Side-chain swaps in a minibinder against the putative nuclease YhcG

The target was the putative nuclease YhcG from Flavitalea sp. BT771, possibly a single domain of it.

Target sequence: MEFGFCFEARQRRITFDNEHYRIDLVFYHRILKCHVLIDLKIGKFTHADAGQMTLYLNYYESEETAEGDNPPIGIILCADKSDPLVKYTTAGKDNQLFVSKYLLELPDKKGLENFIRKEIDG

Starting minibinder, 65 residues: MPREILFPDGIVVEVESPDGEPLYLFIFLLRDRSGRIVQGVKPVKEPTPEAYREAFEEFLELLRQ

Co-folded model of the target and the binder:
Amino acid sequence: MEFGFCFEARQRRITFDNEHYRIDLVFYHRILKCHVLIDLKIGKFTHADAGQMTLYLNYYESEETAEGDNPPIGIILCADKSDPLVKYTTAGKDNQLFVSKYLLELPDKKGLENFIRKEIDG
Amino acid sequence: MPREILFPDGIVVEVESPDGEPLYLFIFLLRDRSGRIVQGVKPVKEPTPEAYREAFEEFLELLRQ
């Protein structure tokens, strides 16, 4: 059985014109023949998260995609999301940009607030 | 040790849960019969090979619907 995901990088830096960005995880998928970019979003998904992943996808398509590769895929993993917001911010990218919620049930409000505060303060 | 663990059909990513316990995400990608990319995520508390197989089988069943 062929393995799909091949690890490439964690915290991959992208730099152009003194702009600095970091992609949390980068893989190459040998079966899909494309890069897979993964960002972990602490907290609720916003339109800015979609915009940032779109930037990463466009960068990889222009600068990292080899002849014969398919366009890259982006996955945003977030604590919570609004389904209409995801729909409107990822429209037209149905095969390329995915947003997945990783908390299946809402935690109690204090737990979520403390988690978000910890990530902001640290 | 990397926080990413590779399985044949997917990956496992560790995240911090609000209560301080680790949470692990099985992430799947594949192309369905119509050529569309399908993505799945299954959170688990323990990323065992058995949990991975169960999660992947659940993912495949969704594709058959």

All structures and binding outcomes here are computational predictions, presumably reasonable guesses but not measured results.

The first variant was S17R+I27L. Binder S17, in strand 2, had no lasting contact, while I27, in strand 3, grazed target F5, I38, I75 and L77. In this model, the pair appeared to leave the binder worse at binding, so the starting design remained the incumbent, the best so far. R17 found no partner, L27 settled against target L77, and binder P18 lost target L103. Either swap could have been responsible.

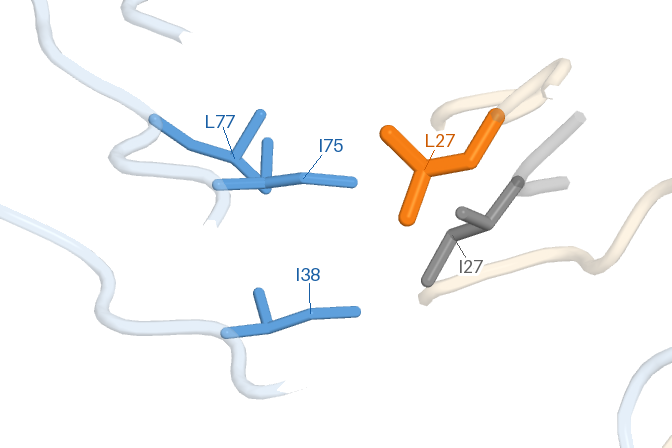
I27L beside target I38, I75 and L77, with the old side chain gray, the new one orange and target residues blue. Here and below, any dashes link polar atoms that lie close in one sampled model; the description keeps to bonds found in a majority of the models.

In E4R+E16L+P18G+R31L, binder E4 had rested on target F7 and F27, E16 on F115, loop residue P18 on L103, P107, G111 and F115, and R31 on L32. This binder was a far weaker predicted hit than the incumbent. It could not be placed reliably on the target. Exchanging a rigid, well-packed proline for flexible glycine was one plausible cause among several.

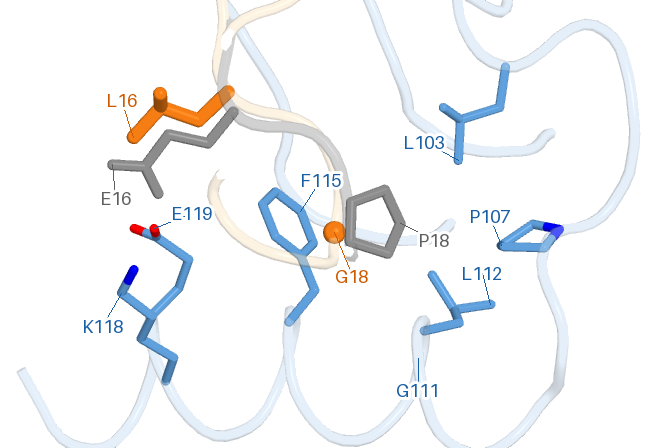
P18G and E16L overlaid on the incumbent's pose, near target L103, P107, G111 and F115.

R36Y changed a strand 4 arginine that brushed target D94 and N95. Relative to the incumbent, it seemed to strongly disfavor complex formation in the model. No trustworthy pose emerged, which such light contacts hardly explained. The arginine may have helped the binder's fold or its attraction to the acidic target D94.

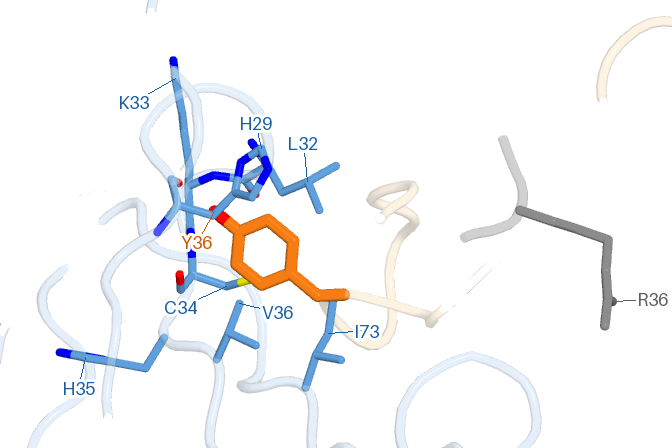
R36Y overlaid on the incumbent's pose, with target H29, L32, V36 and I73.

Next came E4D+F7L+E14D+L23M. Binder E4 lay against target F7 and F27, binder F7 grazed target F3, E14 had no regular partner, and L23 skimmed target Y102 and L103. According to the structural model, the swaps decreased binding. M23 sat more firmly on its neighbors, but binder D4, L7 and D14 held nothing. Aspartate was probably too short to reach the aromatic rings, and it generally suits strands poorly.

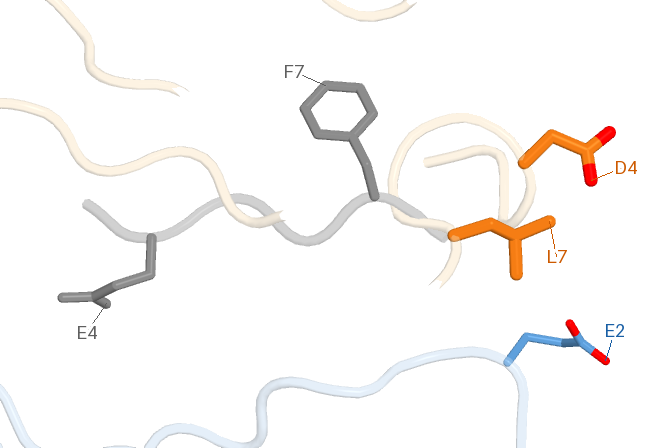
E4D and F7L near target E2, with the old binder overlaid on the new pose.

E4I+Q39L replaced that same strand 1 glutamate and a strand 4 glutamine, which lay on target I75 and F98 and hydrogen-bonded to S100. In this model, the pair appeared to improve binding, and it became the incumbent. The pose shifted: binder I4 contacted target F7, L25 and F27, L39 kept I75 and F98 without the hydrogen bond, and binder L6 gained target F3. Nonpolar side chains likely suited these greasy patches because they need not shed tightly held water, though neither swap was tested alone.

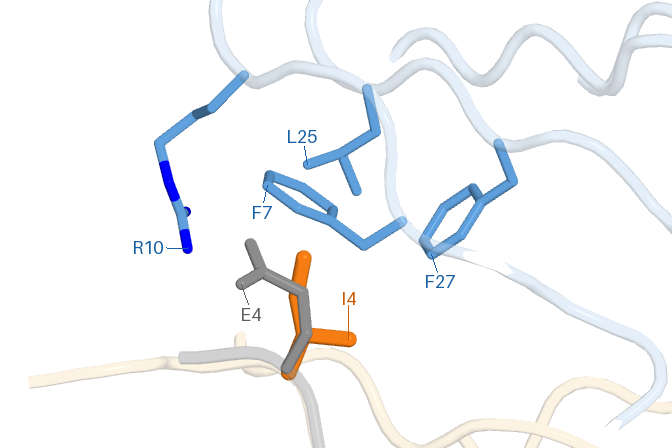
E4I among target F7, R10, L25 and F27, with the old binder overlaid on the new pose.

In I4S+P8R+V41I+K45R, binder I4 had covered target F7, L25 and F27, P8 had touched M1, V41 had rested on L77 and S100, and K45 had been free. The result was a much weaker predicted hit than the incumbent. In a shifted pose, S4 lost its contacts, I41 only skimmed the target, R45 stayed free, and binder P43 left target L104. Binder R8 made a backbone hydrogen bond with target G4, but that probably could not repay the lost hydrophobic packing.

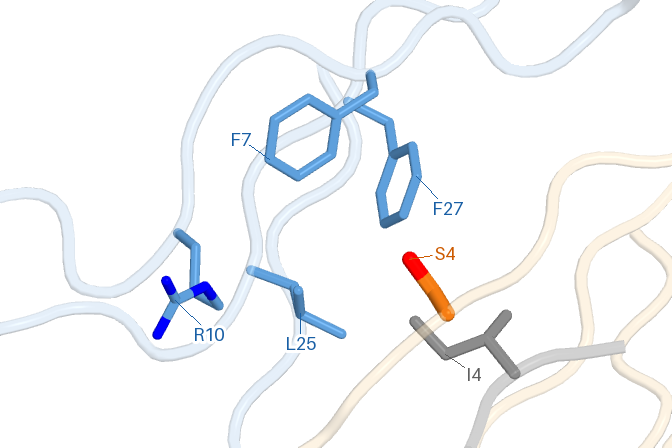
I4S beside target F7, R10, L25 and F27.

G40K put a side chain on a strand 4 glycine that had no stable target contact. Relative to the incumbent, it was predicted to strongly favor complex formation, and it was carried forward. K40 had no stable contact either, so the interface offered no explanation. Glycine tends to destabilize beta strands, and lysine may have steadied the one presenting binder L39 and V41.

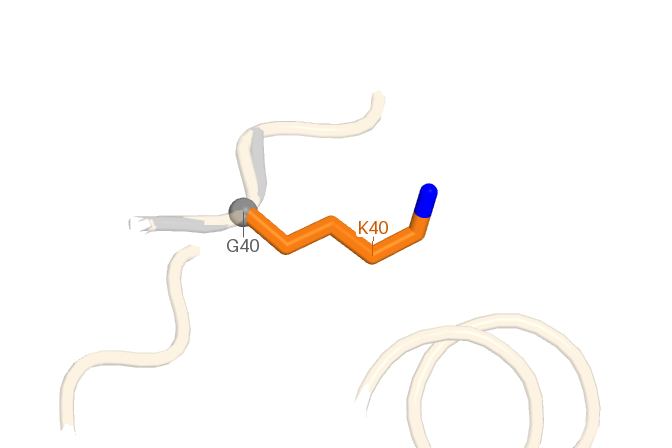
G40K, with no target residue near enough to be drawn.

L6P+L29T altered binder L6, which lay on target F3, and strand 3 residue L29, which nestled among target F5, L32, V36 and I73 and made a backbone hydrogen bond to H29. According to the structural model, binding decreased. The pose moved, P6 lost contact, and binder P8 lost a backbone bond with target G4. T29 kept its hydrogen bond but no longer reached target V36 or I73. Threonine probably underfilled the pocket, while proline, lacking an amide hydrogen, may have disturbed strand 1.

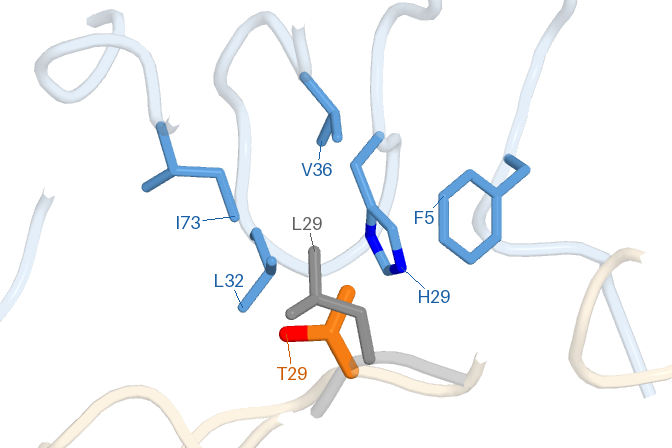
L29T among target F5, H29, L32, V36 and I73.

In P2R+F7Y+F56Y+E57R, binder P2 had touched target L40 and made a backbone hydrogen bond to R10, and binder F7 had brushed target F3. Helix residues F56 and E57 had no persistent contacts. In this model, the set appeared to make the binder better at binding, and it became the incumbent. The contacts at all these positions were essentially unchanged, leaving the gain unexplained and no single swap to credit.

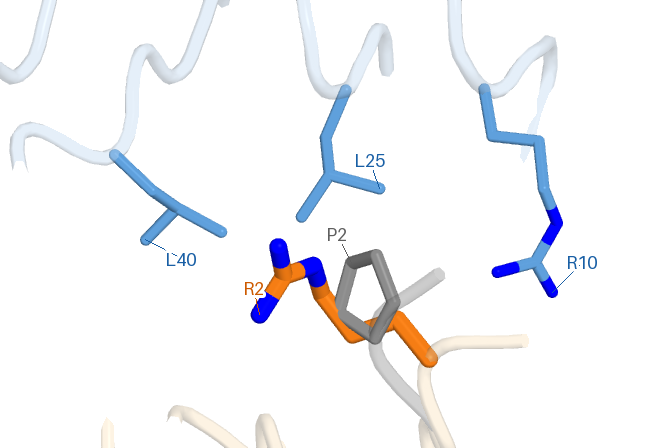
P2R near target R10, L25 and L40.

R2E+G10A changed the new arginine, with its hold on target R10 and L40, and a strand 2 glycine that grazed target F5. This binder was a weaker predicted hit than the incumbent. A10 still only grazed F5, while E2 lost the backbone bond and L40, staying in faint contact with target R10. Since both proline and arginine had kept those contacts, backbone placement may have mattered more than pairing opposite charges.

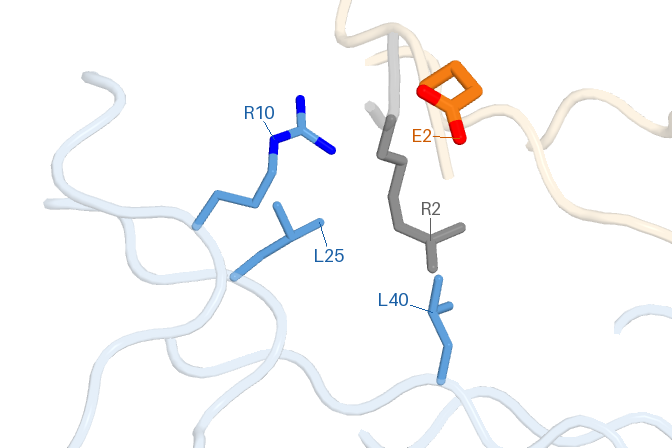
R2E near target R10, L25 and L40.

Y7H+I11V involved binder Y7, lightly touching target F3, and I11, seated on target F5 and F27. Relative to the incumbent, it seemed to leave predicted complex formation about unaffected, and it was not adopted. Both new residues kept the old contacts, and binder L6 gained target F5. Valine, branched like isoleucine, was apparently large enough here.

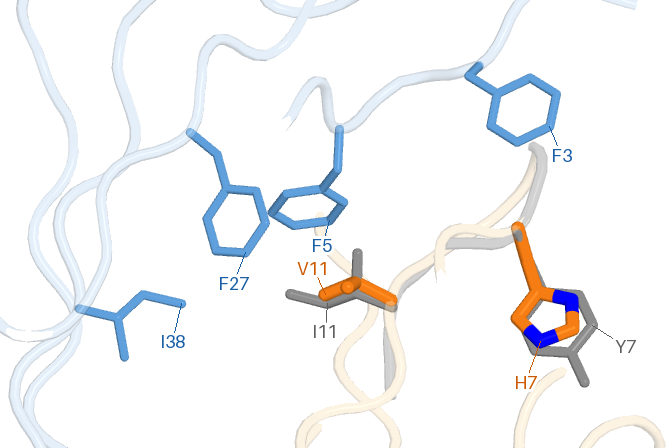
I11V and Y7H beside target F3, F5, F27 and I38.

In L6F+Y7L+P8E+L30M, binder L6 and Y7 had met target F3, the latter faintly. P8 had lain on target M1 and F3 with a backbone bond to G4, and L30 on target I31. According to the structural model, binding fell sharply. The pose shifted and binder F6 spread over target F5, C6, F7 and F27, but E8 kept only F3; L7 and M30 retained the old contacts. The bulky ring may have displaced the strand, a reminder that added contacts need not mean a better fit.

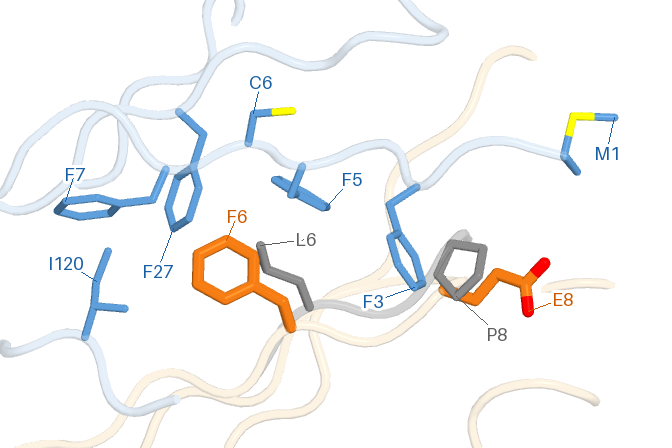
L6F and P8E with target M1, F3, F5, C6, F7 and F27.

Y7A+L30I+R31P+R36K replaced binder L30, which rested on target I31, and residues making only glancing contacts: Y7 with target F3, R31 with L32 and N70, and R36 with N95. In this model, the swaps appeared to leave the binder far worse at binding. A7 and K36 kept their light contacts and P31 leaned on target L32, but I30 lost its partner and binder L29 lost its backbone bond to target H29. Proline may have distorted strand 3 just where it anchored to the target.

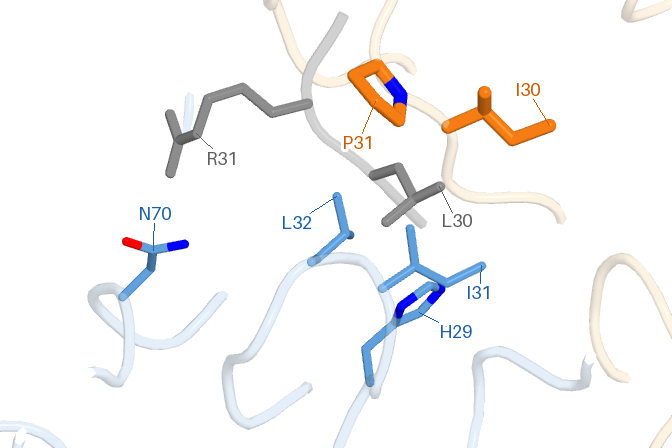
R31P and L30I near target H29, I31, L32 and N70.

In L6R+P8E+I11V+K45R, binder L6 had contacted target F3, P8 had held M1, F3 and G4, I11 had covered F5 and F27, and K45 had by now reached L104. The variant was a weaker predicted hit than the incumbent. V11 and R45 kept their partners, and binder L23 and L29 gained packing on target L103 and H29, respectively. However, E8 lost contact and binder R6 sat close to target R30. Charge repulsion and the loosened loop were the likelier causes, since I11V had been tolerated earlier.

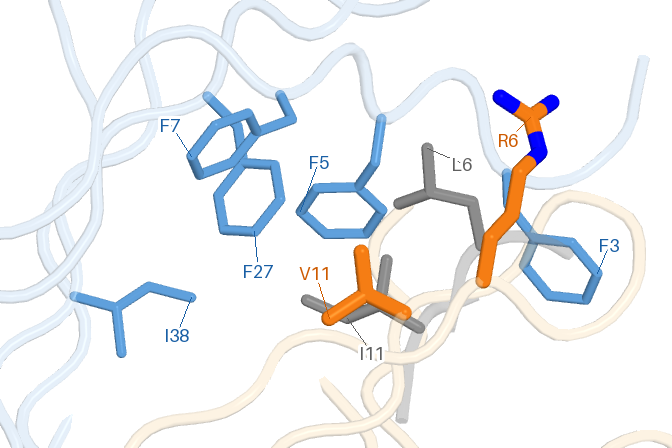
L6R and I11V beside target F3, F5, F7, F27 and I38.

R31F replaced the strand 3 arginine that skimmed target L32 and N70. Relative to the incumbent, it seemed to disfavor complex formation in the model. Binder F31 lay more firmly on target L32, so packing did not explain the loss. This peripheral position may have been better served by a flexible, polar side chain.

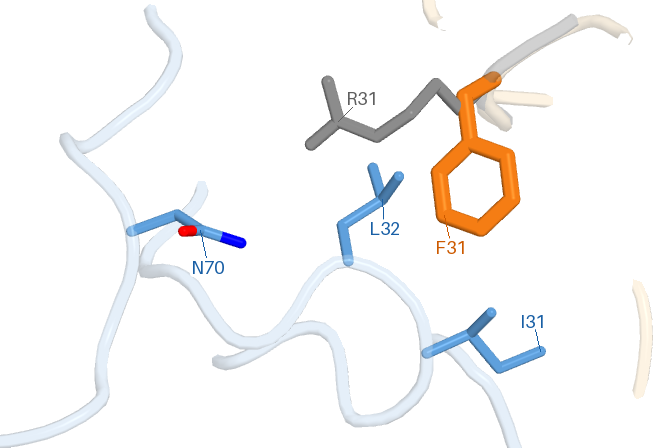
R31F near target I31, L32 and N70.

I27D changed the strand 3 isoleucine that lightly touched target F5, I38 and L77. According to the structural model, it greatly decreased binding. No reliable pose was found. Although the isoleucine's contacts were light, it faced a hydrophobic surface where burying a carboxylate would probably be costly.

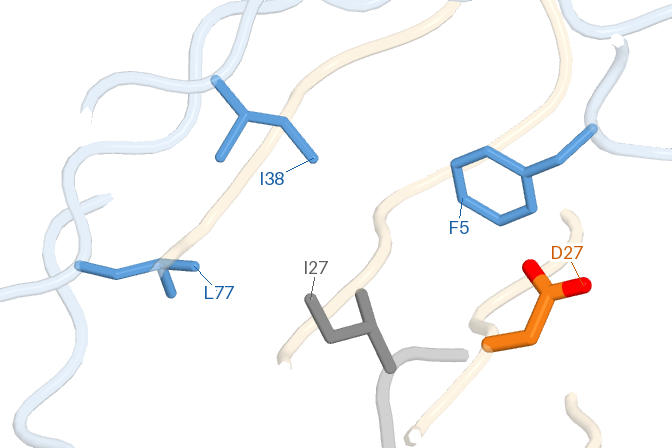
I27D overlaid on the incumbent's pose, with target F5, I38 and L77.

In V13F+S17W+R36H+V41F, binder V13 had sat on target L25 and V41 on L77 and S100, while S17 and R36 had brushed L103 and N95, respectively. In this model, the set appeared to leave the binder much worse at binding. Its placement on the target was unreliable. Large rings may have crowded sites that fitted valine, though replacing R36 alone had already been costly.

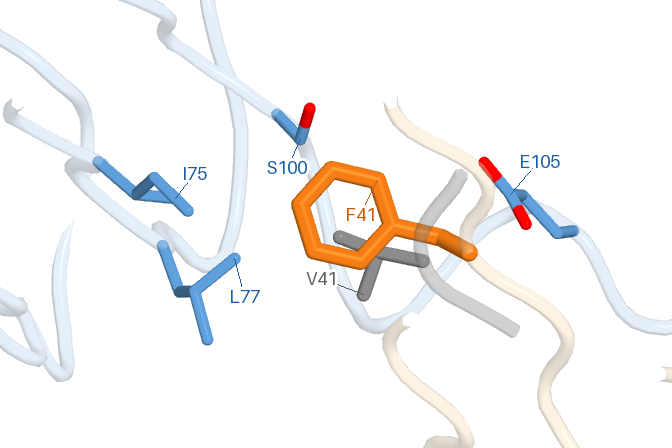
V41F with target I75, L77, S100 and E105.

Y7F+K45E changed binder Y7, which grazed target F3, and loop residue K45, which lay on target L104. This binder was a weaker predicted hit than the incumbent. Binder F7 kept its light contact, but E45 lost the leucine. Lysine's longer hydrocarbon stem may have provided packing that glutamate could not, although the swaps were not separated.

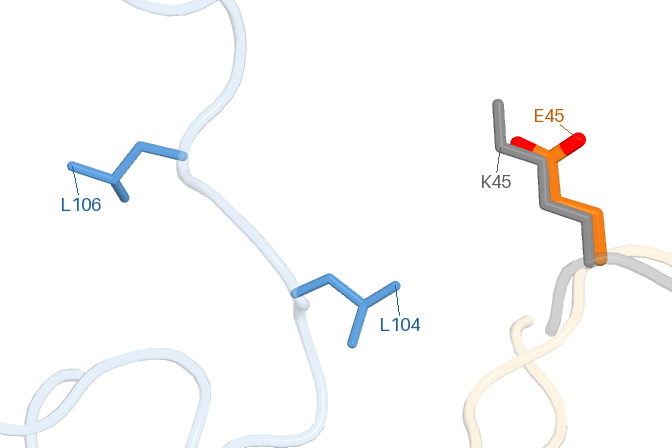
K45E near target L104 and L106.

The best design overall carried P2R+E4I+F7Y+Q39L+G40K+F56Y+E57R. It was predicted to bind far better than the start, with a confidently modelled interface.

Final sequence: MRRIILYPDGIVVEVESPDGEPLYLFIFLLRDRSGRIVLKVKPVKEPTPEAYREAYREFLELLRQ

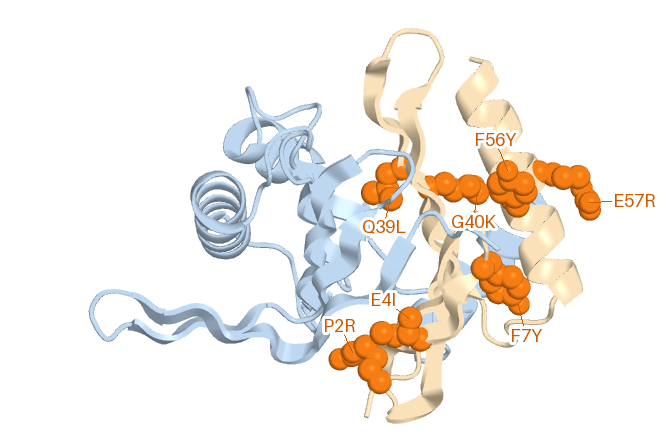
The final complex, with the target pale blue, the binder pale orange and side chains differing from the start as orange spheres.

For this target, the predictions favor a binder whose strands lay medium-sized aliphatic side chains across its hydrophobic sheet. Binder I4, I11 (or valine) and V13 covered the patch formed by target F5, F7, L25 and F27, and L29 filled the pocket between target F5, L32, V36 and I73. Binder I37, L39 and V41 spanned target I73, I75, L77, F98 and S100, while V15, L23, L25, P43 and K45 lined the region around target Y102 and L104. Backbone hydrogen bonds from binder positions 2, 8, 29 and 37 to target R10, G4, H29 and N95, respectively, secured the edges.

The predictions also favor lysine over glycine at binder position 40 and keeping arginine at 31 and 36, despite little or no contact there. Single swaps argue against an acid at 27, phenylalanine at 31 and tyrosine at 36. Combined swaps argue, less certainly, against small polar residues at 4 and 29, a positive charge at 6, acids at 2, 8 and 45, proline within strands, and large rings at 6, 13 and 41.